# Substitutions in a minibinder against a Chryseobacterium HAD family hydrolase

The target is a HAD family hydrolase from Chryseobacterium.

Target sequence: MEQIKLIVTDMDGTFLNSSHEMSPEFSEVYKELKKRNIVFVPASGRQMPGITHYFGEIESEIGFIAENGGYVIYKDQELFADTLEYKYIVEIIKAVREIPGAKAVLSAKKMAYYETEDQQFVDFFSKYYTENMKTDDLTKKIDDTAFKIAVYHADGSEKYLFRFLKDLKNLVWK

Starting binder sequence: GKFRRVGTREVPIEFENKNGERVRTTVRIGVFVDDDGNLVIILRDDPDADLDDEDDEEIAAALLAAAWVVKSFWSFFR

The predicted pose of the binder on its target:
Amino acid sequence: MEQIKLIVTDMDGTFLNSSHEMSPEFSEVYKELKKRNIVFVPASGRQMPGITHYFGEIESEIGFIAENGGYVIYKDQELFADTLEYKYIVEIIKAVREIPGAKAVLSAKKMAYYETEDQQFVDFFSKYYTENMKTDDLTKKIDDTAFKIAVYHADGSEKYLFRFLKDLKNLVWK
Amino acid sequence: GKFRRVGTREVPIEFENKNGERVRTTVRIGVFVDDDGNLVIILRDDPDADLDDEDDEEIAAALLAAAWVVKSFWSFFR
């Protein structure tokens, strides 16, 4: 007796169109899932607020997988948070500062944080981290819970940065 | 879209339930890809399991297993 109990799907590849809009068919699909007692779970690399705001009233009925699997909520209850400890944040940020052209974004529960003054990078980050905020110093302790650090480089040398930082927990870059 | 099965994974997980007890279990999940290359993870009933389909512990375990799969593949998925 096989019954589907849970469906996890990539939000960005399945539910959002090229204009970042929900599929018009979602309401009918969700009604059918609910009728069949199937738990629906959007998964994404996004911050949790960037996922949950699409779902309105059903937010408390479903599960969410954010931060590429690092943050999990079900029926408004946090089940898992793979957090990045402050001591590692300091080490990573200091390393990134020594790489010419590299800029970091700290992704956390409430906001994404950046320290660069370079508006070109800020405009780029804001496409992916819509809830963001500038800080004077990313090595200062924040009133937030960090999940990952994304590292960007102006000349596209992300493989170099990825290899250098891979040994530190929860490193992410594009 | 049509779905193509990529495989089945047995994912060992540990978590603390609402009674404060540590639970170790293995969750069996199906991994699928549609015609556009999008990843879909589906949990089905264990045919050997009891009929307690409303157990939030079972759903929580499945979610944690799914999150682990997403985390394991995010560098290849992205």
């Amino acid at each position: 007796m096989e019954q589907i109990k849970l469906i996890v799907t990539d939000m960005d590849g399945t539910f959002l169109n090229s204009s970042h809009e929900m599929s018009p068919e979602f309401s009918e699909v969700y009604k059918e899932l609910k009728k069949r007692n199937i738990v629906f779970v959007p998964a994404s690399g996004r911050q949790m607020p960037g996922i949950t705001h699409y779902f309105g009233e059903i937010e408390s009925e479903i599960g969410f997988i954010a931060e590429n699997g690092g943050y999990v909520i079900y029926k408004d209850q946090e089940l898992f948070a793979d957090t990045l400890e402050y001591k590692y944040i300091v080490e990573i940020i200091k390393a990134v500062r020594e790489i010419p052209g590299a800029k970091a974004v700290l992704s956390a529960k409430k906001m994404a944080y950046y320290e660069t003054e370079d508006q070109q990078f800020v405009d780029f980050f804001s496409k992916y981290y819509t809830e963001n905020m500038k800080t004077d110093d990313l090595t200062k302790k924040i009133d937030d819970t960090a999940f990952k650090i994304a590292v960007y480089h102006a000349d596209g040398s992300e493989k170099y940065l990825f290899r250098f930082l891979k040994d530190l927990k929860n490193l992410v870059w594009k | 879209g049509k779905f193509r099965r990529v495989g089945t994974r047995e994912v060992p997980i540990e978590f603390e339930n609402k009674n404060g007890e540590r639970v170790r279990t293995t969750v069996r999940i199906g991994v699928f890809v549609d015609d556009d290359g999008n990843l879909v993870i589906i949990l089905r009933d264990d045919p050997d399991a009891d009929l307690d389909d409303e157990d939030d512990e079972e759903i929580a375990a499945a979610l944690l297993a799914a999150a682990w799969v997403v985390k394991s593949f995010w560098s290849f998925f992205r």

Every structure and effect described here comes from computational prediction, not measurement.

## W74F

Would dropping W74F mean missing a better binder? No, predicted binding is about the same. In the binder's helix, W74 rests against target loop residue N68. Phenylalanine keeps that contact and adds target D10 and S44, so either aromatic ring seems to serve. The parent sequence, meaning the best design so far, keeps W74.

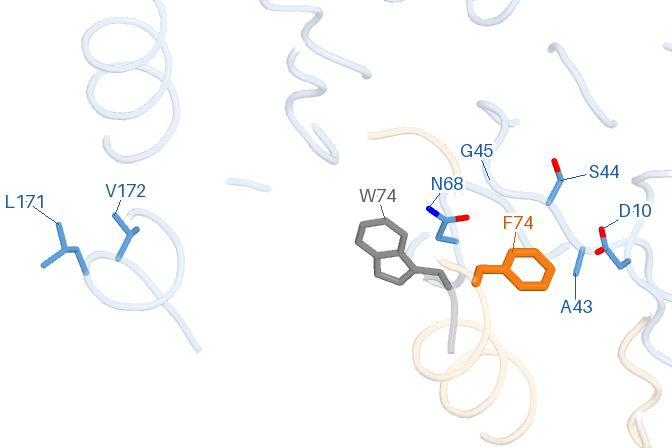
W74F near target D10, S44 and N68, with the old side chain gray, the new one orange and target residues blue. The close-ups each come from a single predicted structure, whose polar contacts are dashed; the description keeps to bonds found in a majority of the models.

## I41V

Is I41V better, worse or the same for binding? About the same, by prediction. On the binder's third strand, I41 touches target V8 and pairs with it through backbone hydrogen bonding. Valine pairs with target L6 instead, while binder L39 takes over V8, suggesting that the strands can align in more than one way. The parent sequence stays unchanged.

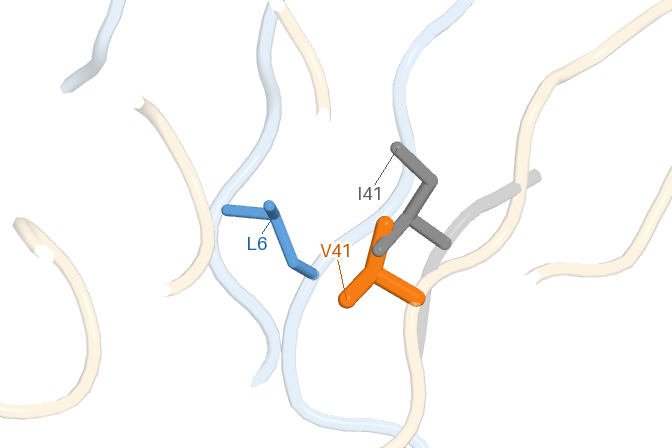
I41V beside target L6, with the old binder laid onto the new pose.

## D45I

Does D45I strengthen or weaken the complex? It strengthens the modelled complex. Both residues make a backbone hydrogen bond with target Q3 and lie against target K5, but isoleucine gives up the salt bridge to K5. A branched, nonpolar side chain may better suit both the strand and the lysine's hydrocarbon stem. Binder R28, P47 and D56 also gain contacts with target E2, M1 and K75, respectively. D45I joins the parent sequence.

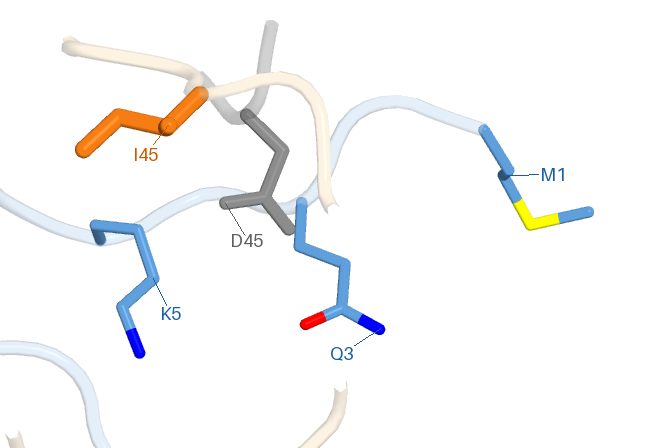
D45I with target M1, Q3 and K5.

## V40Q

Does V40Q make the association less stable? No, it is predicted to become more stable. V40, on the binder's third strand, only grazes target I7, V8 and T9, whereas glutamine settles against I7. Its extra length probably lets it reach across to the target strand. V40Q is carried forward.

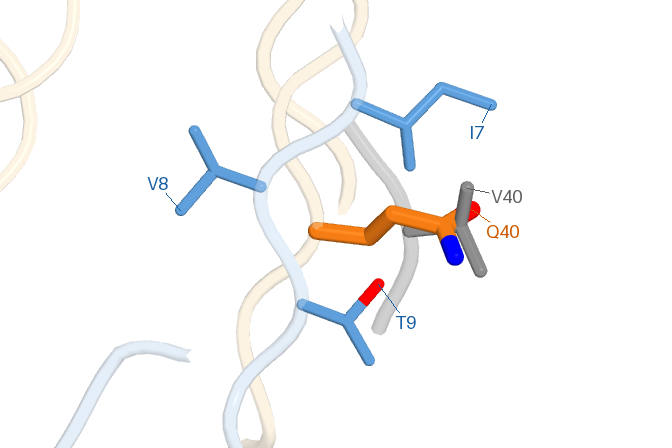
V40Q with target I7, V8 and T9.

## L39E

Does L39E undermine what the parent sequence does well? Yes, predicted binding is far worse. Binder L39 hydrogen-bonds through its backbone to target D10, while glutamate merely brushes T9 and D10. Binder Q40 also loses target I7, and binder R44 loses Q3 and I4, despite gaining a salt bridge to E2. An acid placed near D10 may be repelled, loosening the strand pairing. L39 stays.

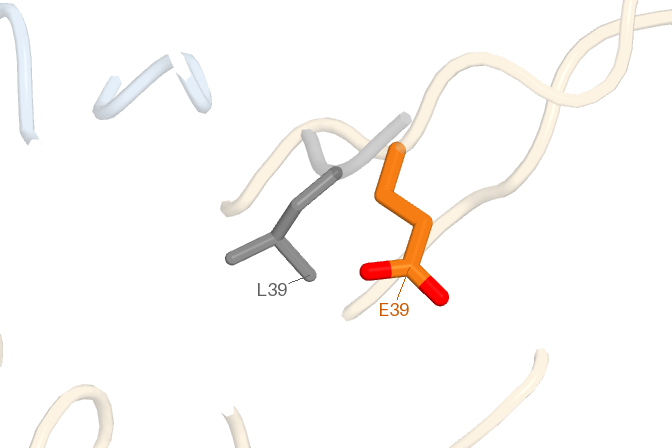
L39E, with the old binder laid onto the new pose and no target residue close enough to draw.

## L64F

Does L64F improve binding over the parent sequence? No, computed binding declines. From the binder's helix, L64 touches both L79 and F80 of the target, but phenylalanine retains only F80. A flat, rigid ring apparently fits this hydrophobic patch less well, and leucine is retained.

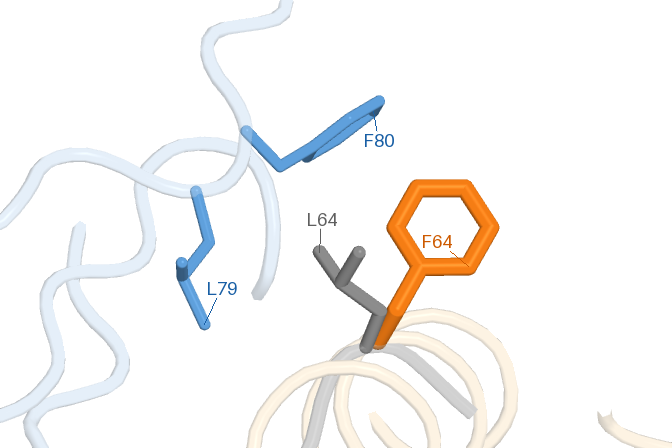
L64F with target L79 and F80.

## I59L and K71E

Would we miss a better binder by setting aside I59L with K71E? No, the pair lowers predicted binding. At binder helix position 59, leucine keeps target V39 and Y74 but loses K5. Binder K71 touches target G69 and forms a salt bridge with D82; glutamate loses both and puts like charges together. Binder L63 also loses target L79. Repulsion is plausible, but this design cannot separate the substitutions, and neither is kept.

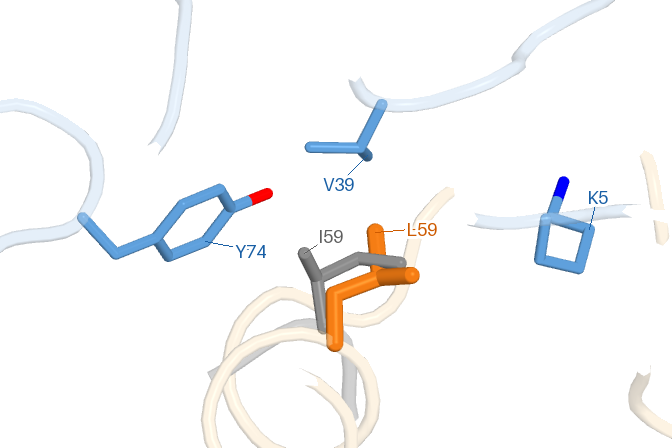
I59L with target K5, V39 and Y74.

## R44D

Is the R44D design better, worse or the same? It is predicted to bind worse. On the binder's third strand, R44 lies along target E2, Q3 and I4. Aspartate reaches only E2, which shares its charge, and neighbouring binder I45 loses its backbone bond to Q3. Shorter reach and repulsion probably fray this end of the pairing, so R44 remains.

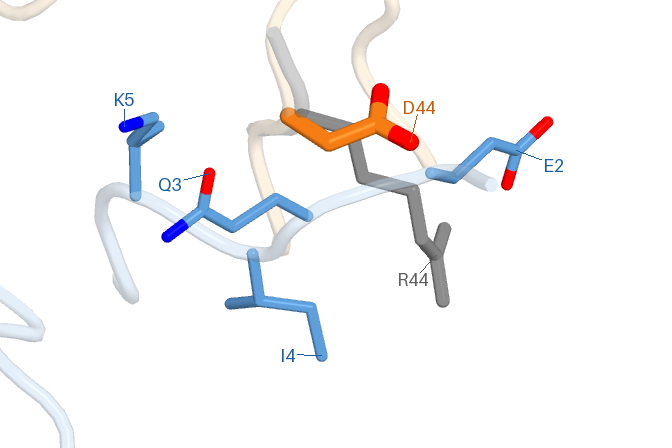
R44D with target E2, Q3, I4 and K5.

## R28T

Does R28T make the complex stronger or weaker? Weaker, in the prediction. R28 reaches from the binder's second strand to touch target E2 and form a salt bridge with it. Threonine offers a hydrogen bond instead, apparently a poor exchange for a long, positive side chain. The parent sequence keeps R28.

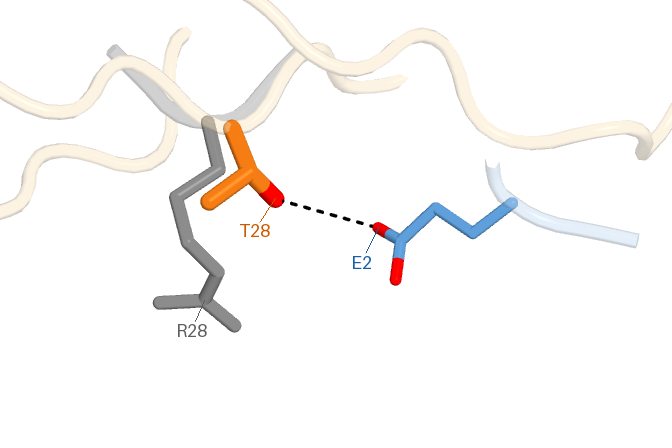
R28T with target E2.

## L43R

Does L43R destabilize the association? No, computed stability is about the same. Like leucine, arginine at this binder strand position pairs with the backbone of target K5 and L6 and rests against L6. Contacts elsewhere are both gained and lost. The backbone may matter more here than the side chain, and the substitution is not adopted.

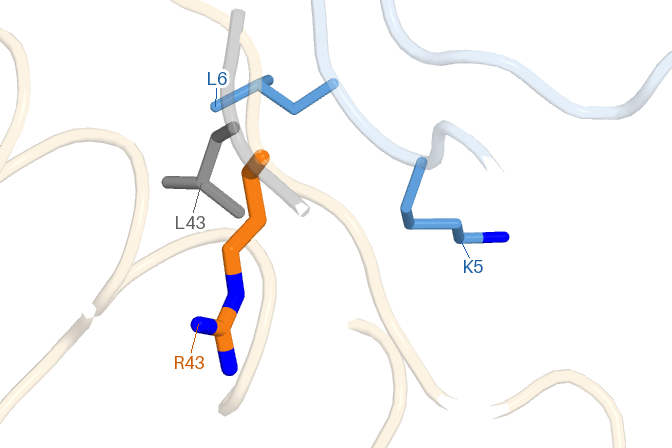
L43R with target K5 and L6.

## K71E

Does K71E alone undercut the parent sequence? Yes, predicted binding falls. The binder again trades its contact with target G69 and its salt bridge to D82 for a like-charge encounter. A new salt bridge to target R163 does not compensate. K71E is therefore unfavorable even without I59L, probably because D82 prefers a positive partner. K71 stays.

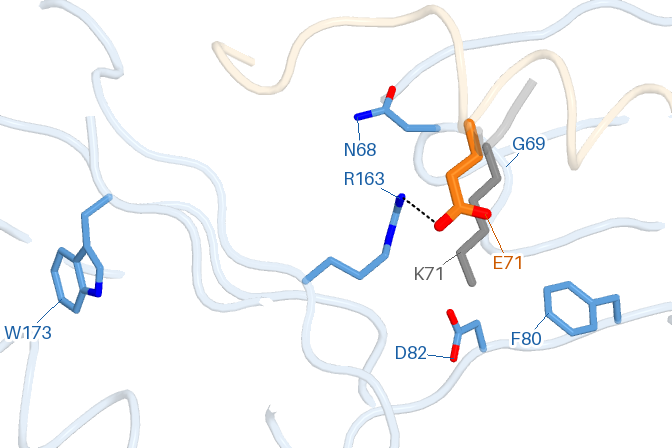
K71E with target residues including G69, D82 and R163.

## R78Y

Compared with the parent sequence, does R78Y bind better? No, modelled binding declines. R78, the binder's last residue, forms a salt bridge with target D10, whereas tyrosine only skims target F162. Losing the charge pair likely outweighs a new hydrogen bond between binder D53 and target K5. R78 is retained.

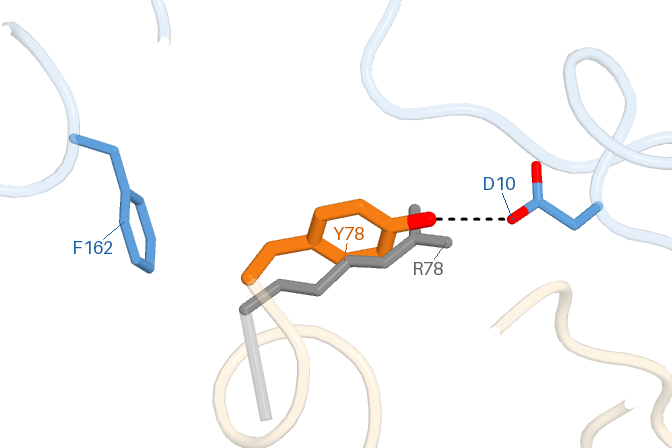
R78Y with target D10 and F162.

## Q40W

Would leaving out Q40W cost us a better binder? No, it is expected to bind far worse. Tryptophan keeps glutamine's contact with target I7 and adds T9, while binder N38 loses its packing against target G13. These contacts hardly explain so large a drop, though the bulky ring may strain the strand pairing. Q40 stays.

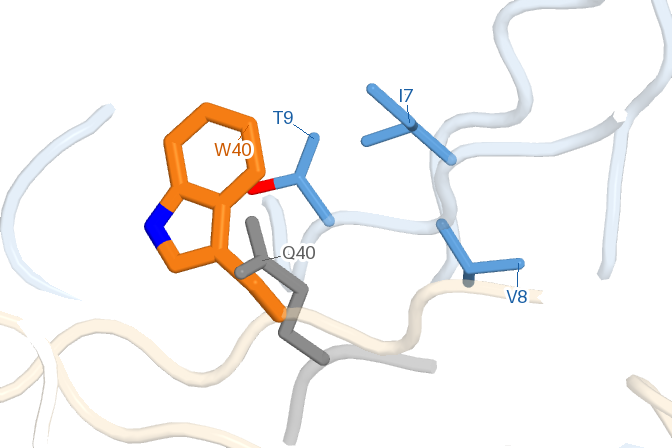
Q40W with target I7, V8 and T9.

## I45Y and A60F

Is I45Y with A60F better, worse or the same? Far worse, by prediction. At binder position 45, tyrosine loses the backbone bond to target Q3 and scarcely meets K5. In the binder's helix, phenylalanine keeps alanine's contact with target L79 and adds W173. The binder shifts, gaining some contacts while its R28, Q40 and R44 lose packing against target E2, I7 and Q3, respectively. Either ring, or both, could be responsible, and neither is kept.

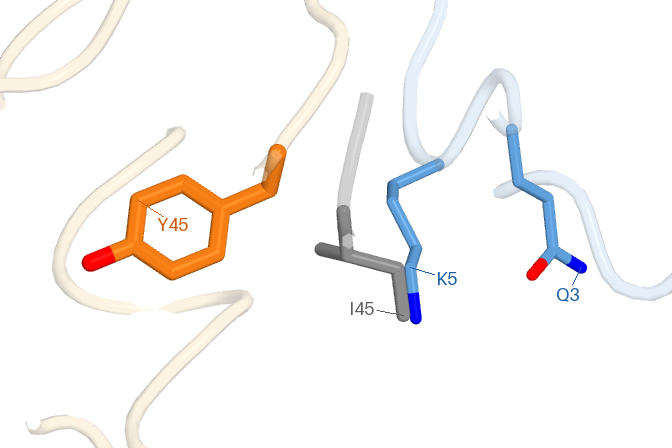
I45Y with target Q3 and K5.

## L43I

Does L43I strengthen or weaken the complex? The prediction is that it does neither. Isoleucine preserves leucine's backbone bonds to target K5 and L6 and its contact with L6. As with arginine, this suggests that binder position 43 is tolerant while the strands stay paired. The parent sequence is unchanged.

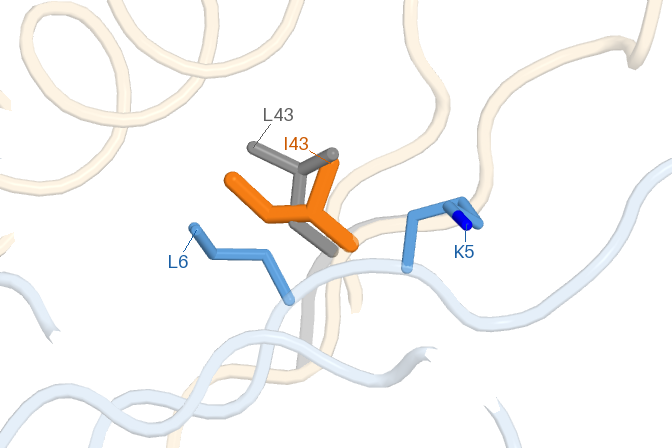
L43I with target K5 and L6.

## I41V and W68R

Do I41V and W68R together make the association less stable? No, predicted stability rises. This time binder V41 keeps isoleucine's backbone pairing and contact with target V8. Binder helix position 68 has no lasting target contact as either residue. Elsewhere, binder V70 gains target V8 and binder W74 hydrogen-bonds to target N68, while binder D56 and I59 lose some contacts.

I41V alone made little difference in an earlier parent sequence, but W68R is never tested alone, so neither can take the credit. Both are carried forward.

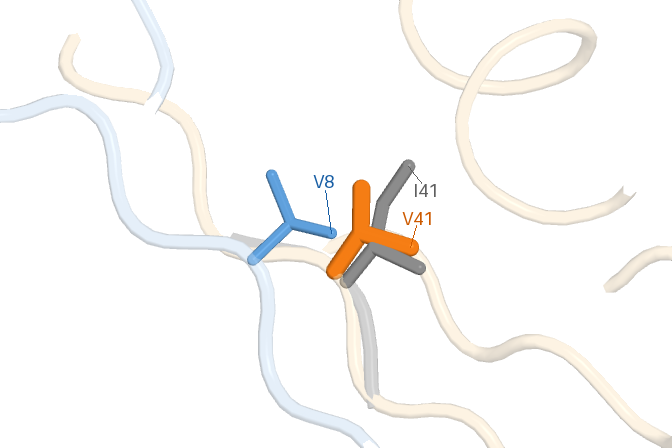
I41V with target V8.

## The design with V40Q, I41V, D45I and W68R

The best design overall carries these four substitutions. Its interface is confidently modelled, and it is predicted to bind far better than the start.

Final sequence: GKFRRVGTREVPIEFENKNGERVRTTVRIGVFVDDDGNLQVILRIDPDADLDDEDDEEIAAALLAAARVVKSFWSFFR

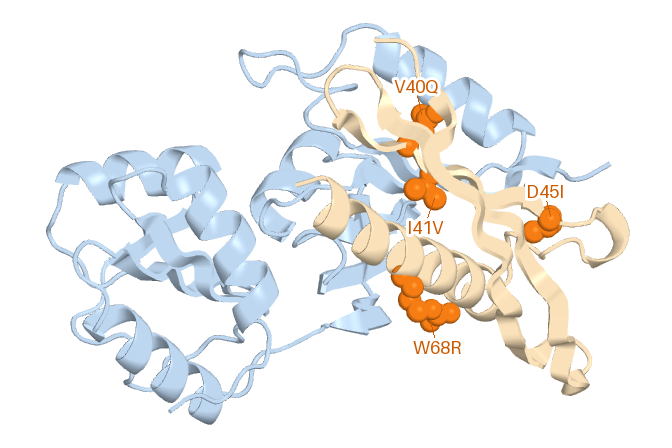
The whole final complex, with the target pale blue, the binder pale orange and side chains that differ from the start as orange spheres.

So what does this target want from a binder? The predictions favor a strand, binder positions 39 to 45, whose backbone pairs with the target between Q3 and D10. They prefer leucine to glutamate at 39, glutamine to valine or tryptophan at 40, and isoleucine to aspartate at 45. Position 41 accepts valine or isoleucine, and 43 accepts leucine, isoleucine or arginine.

Alongside this strand, binder helix residues I59, A60, L63, L64, A67 and V70 cover a hydrophobic target surface that includes I65, Y74, L79 and F80, and an aromatic ring at binder position 74 meets target N68. Positive side chains are favored at binder positions 28 and 44 near target E2, at 71 near target D82, and at 78, although its salt bridge to target D10 is not among the final contacts.

The predictions argue against acids beside these acidic target residues, bulky rings at binder positions 40 and 64, and the combination of rings at 45 and 60.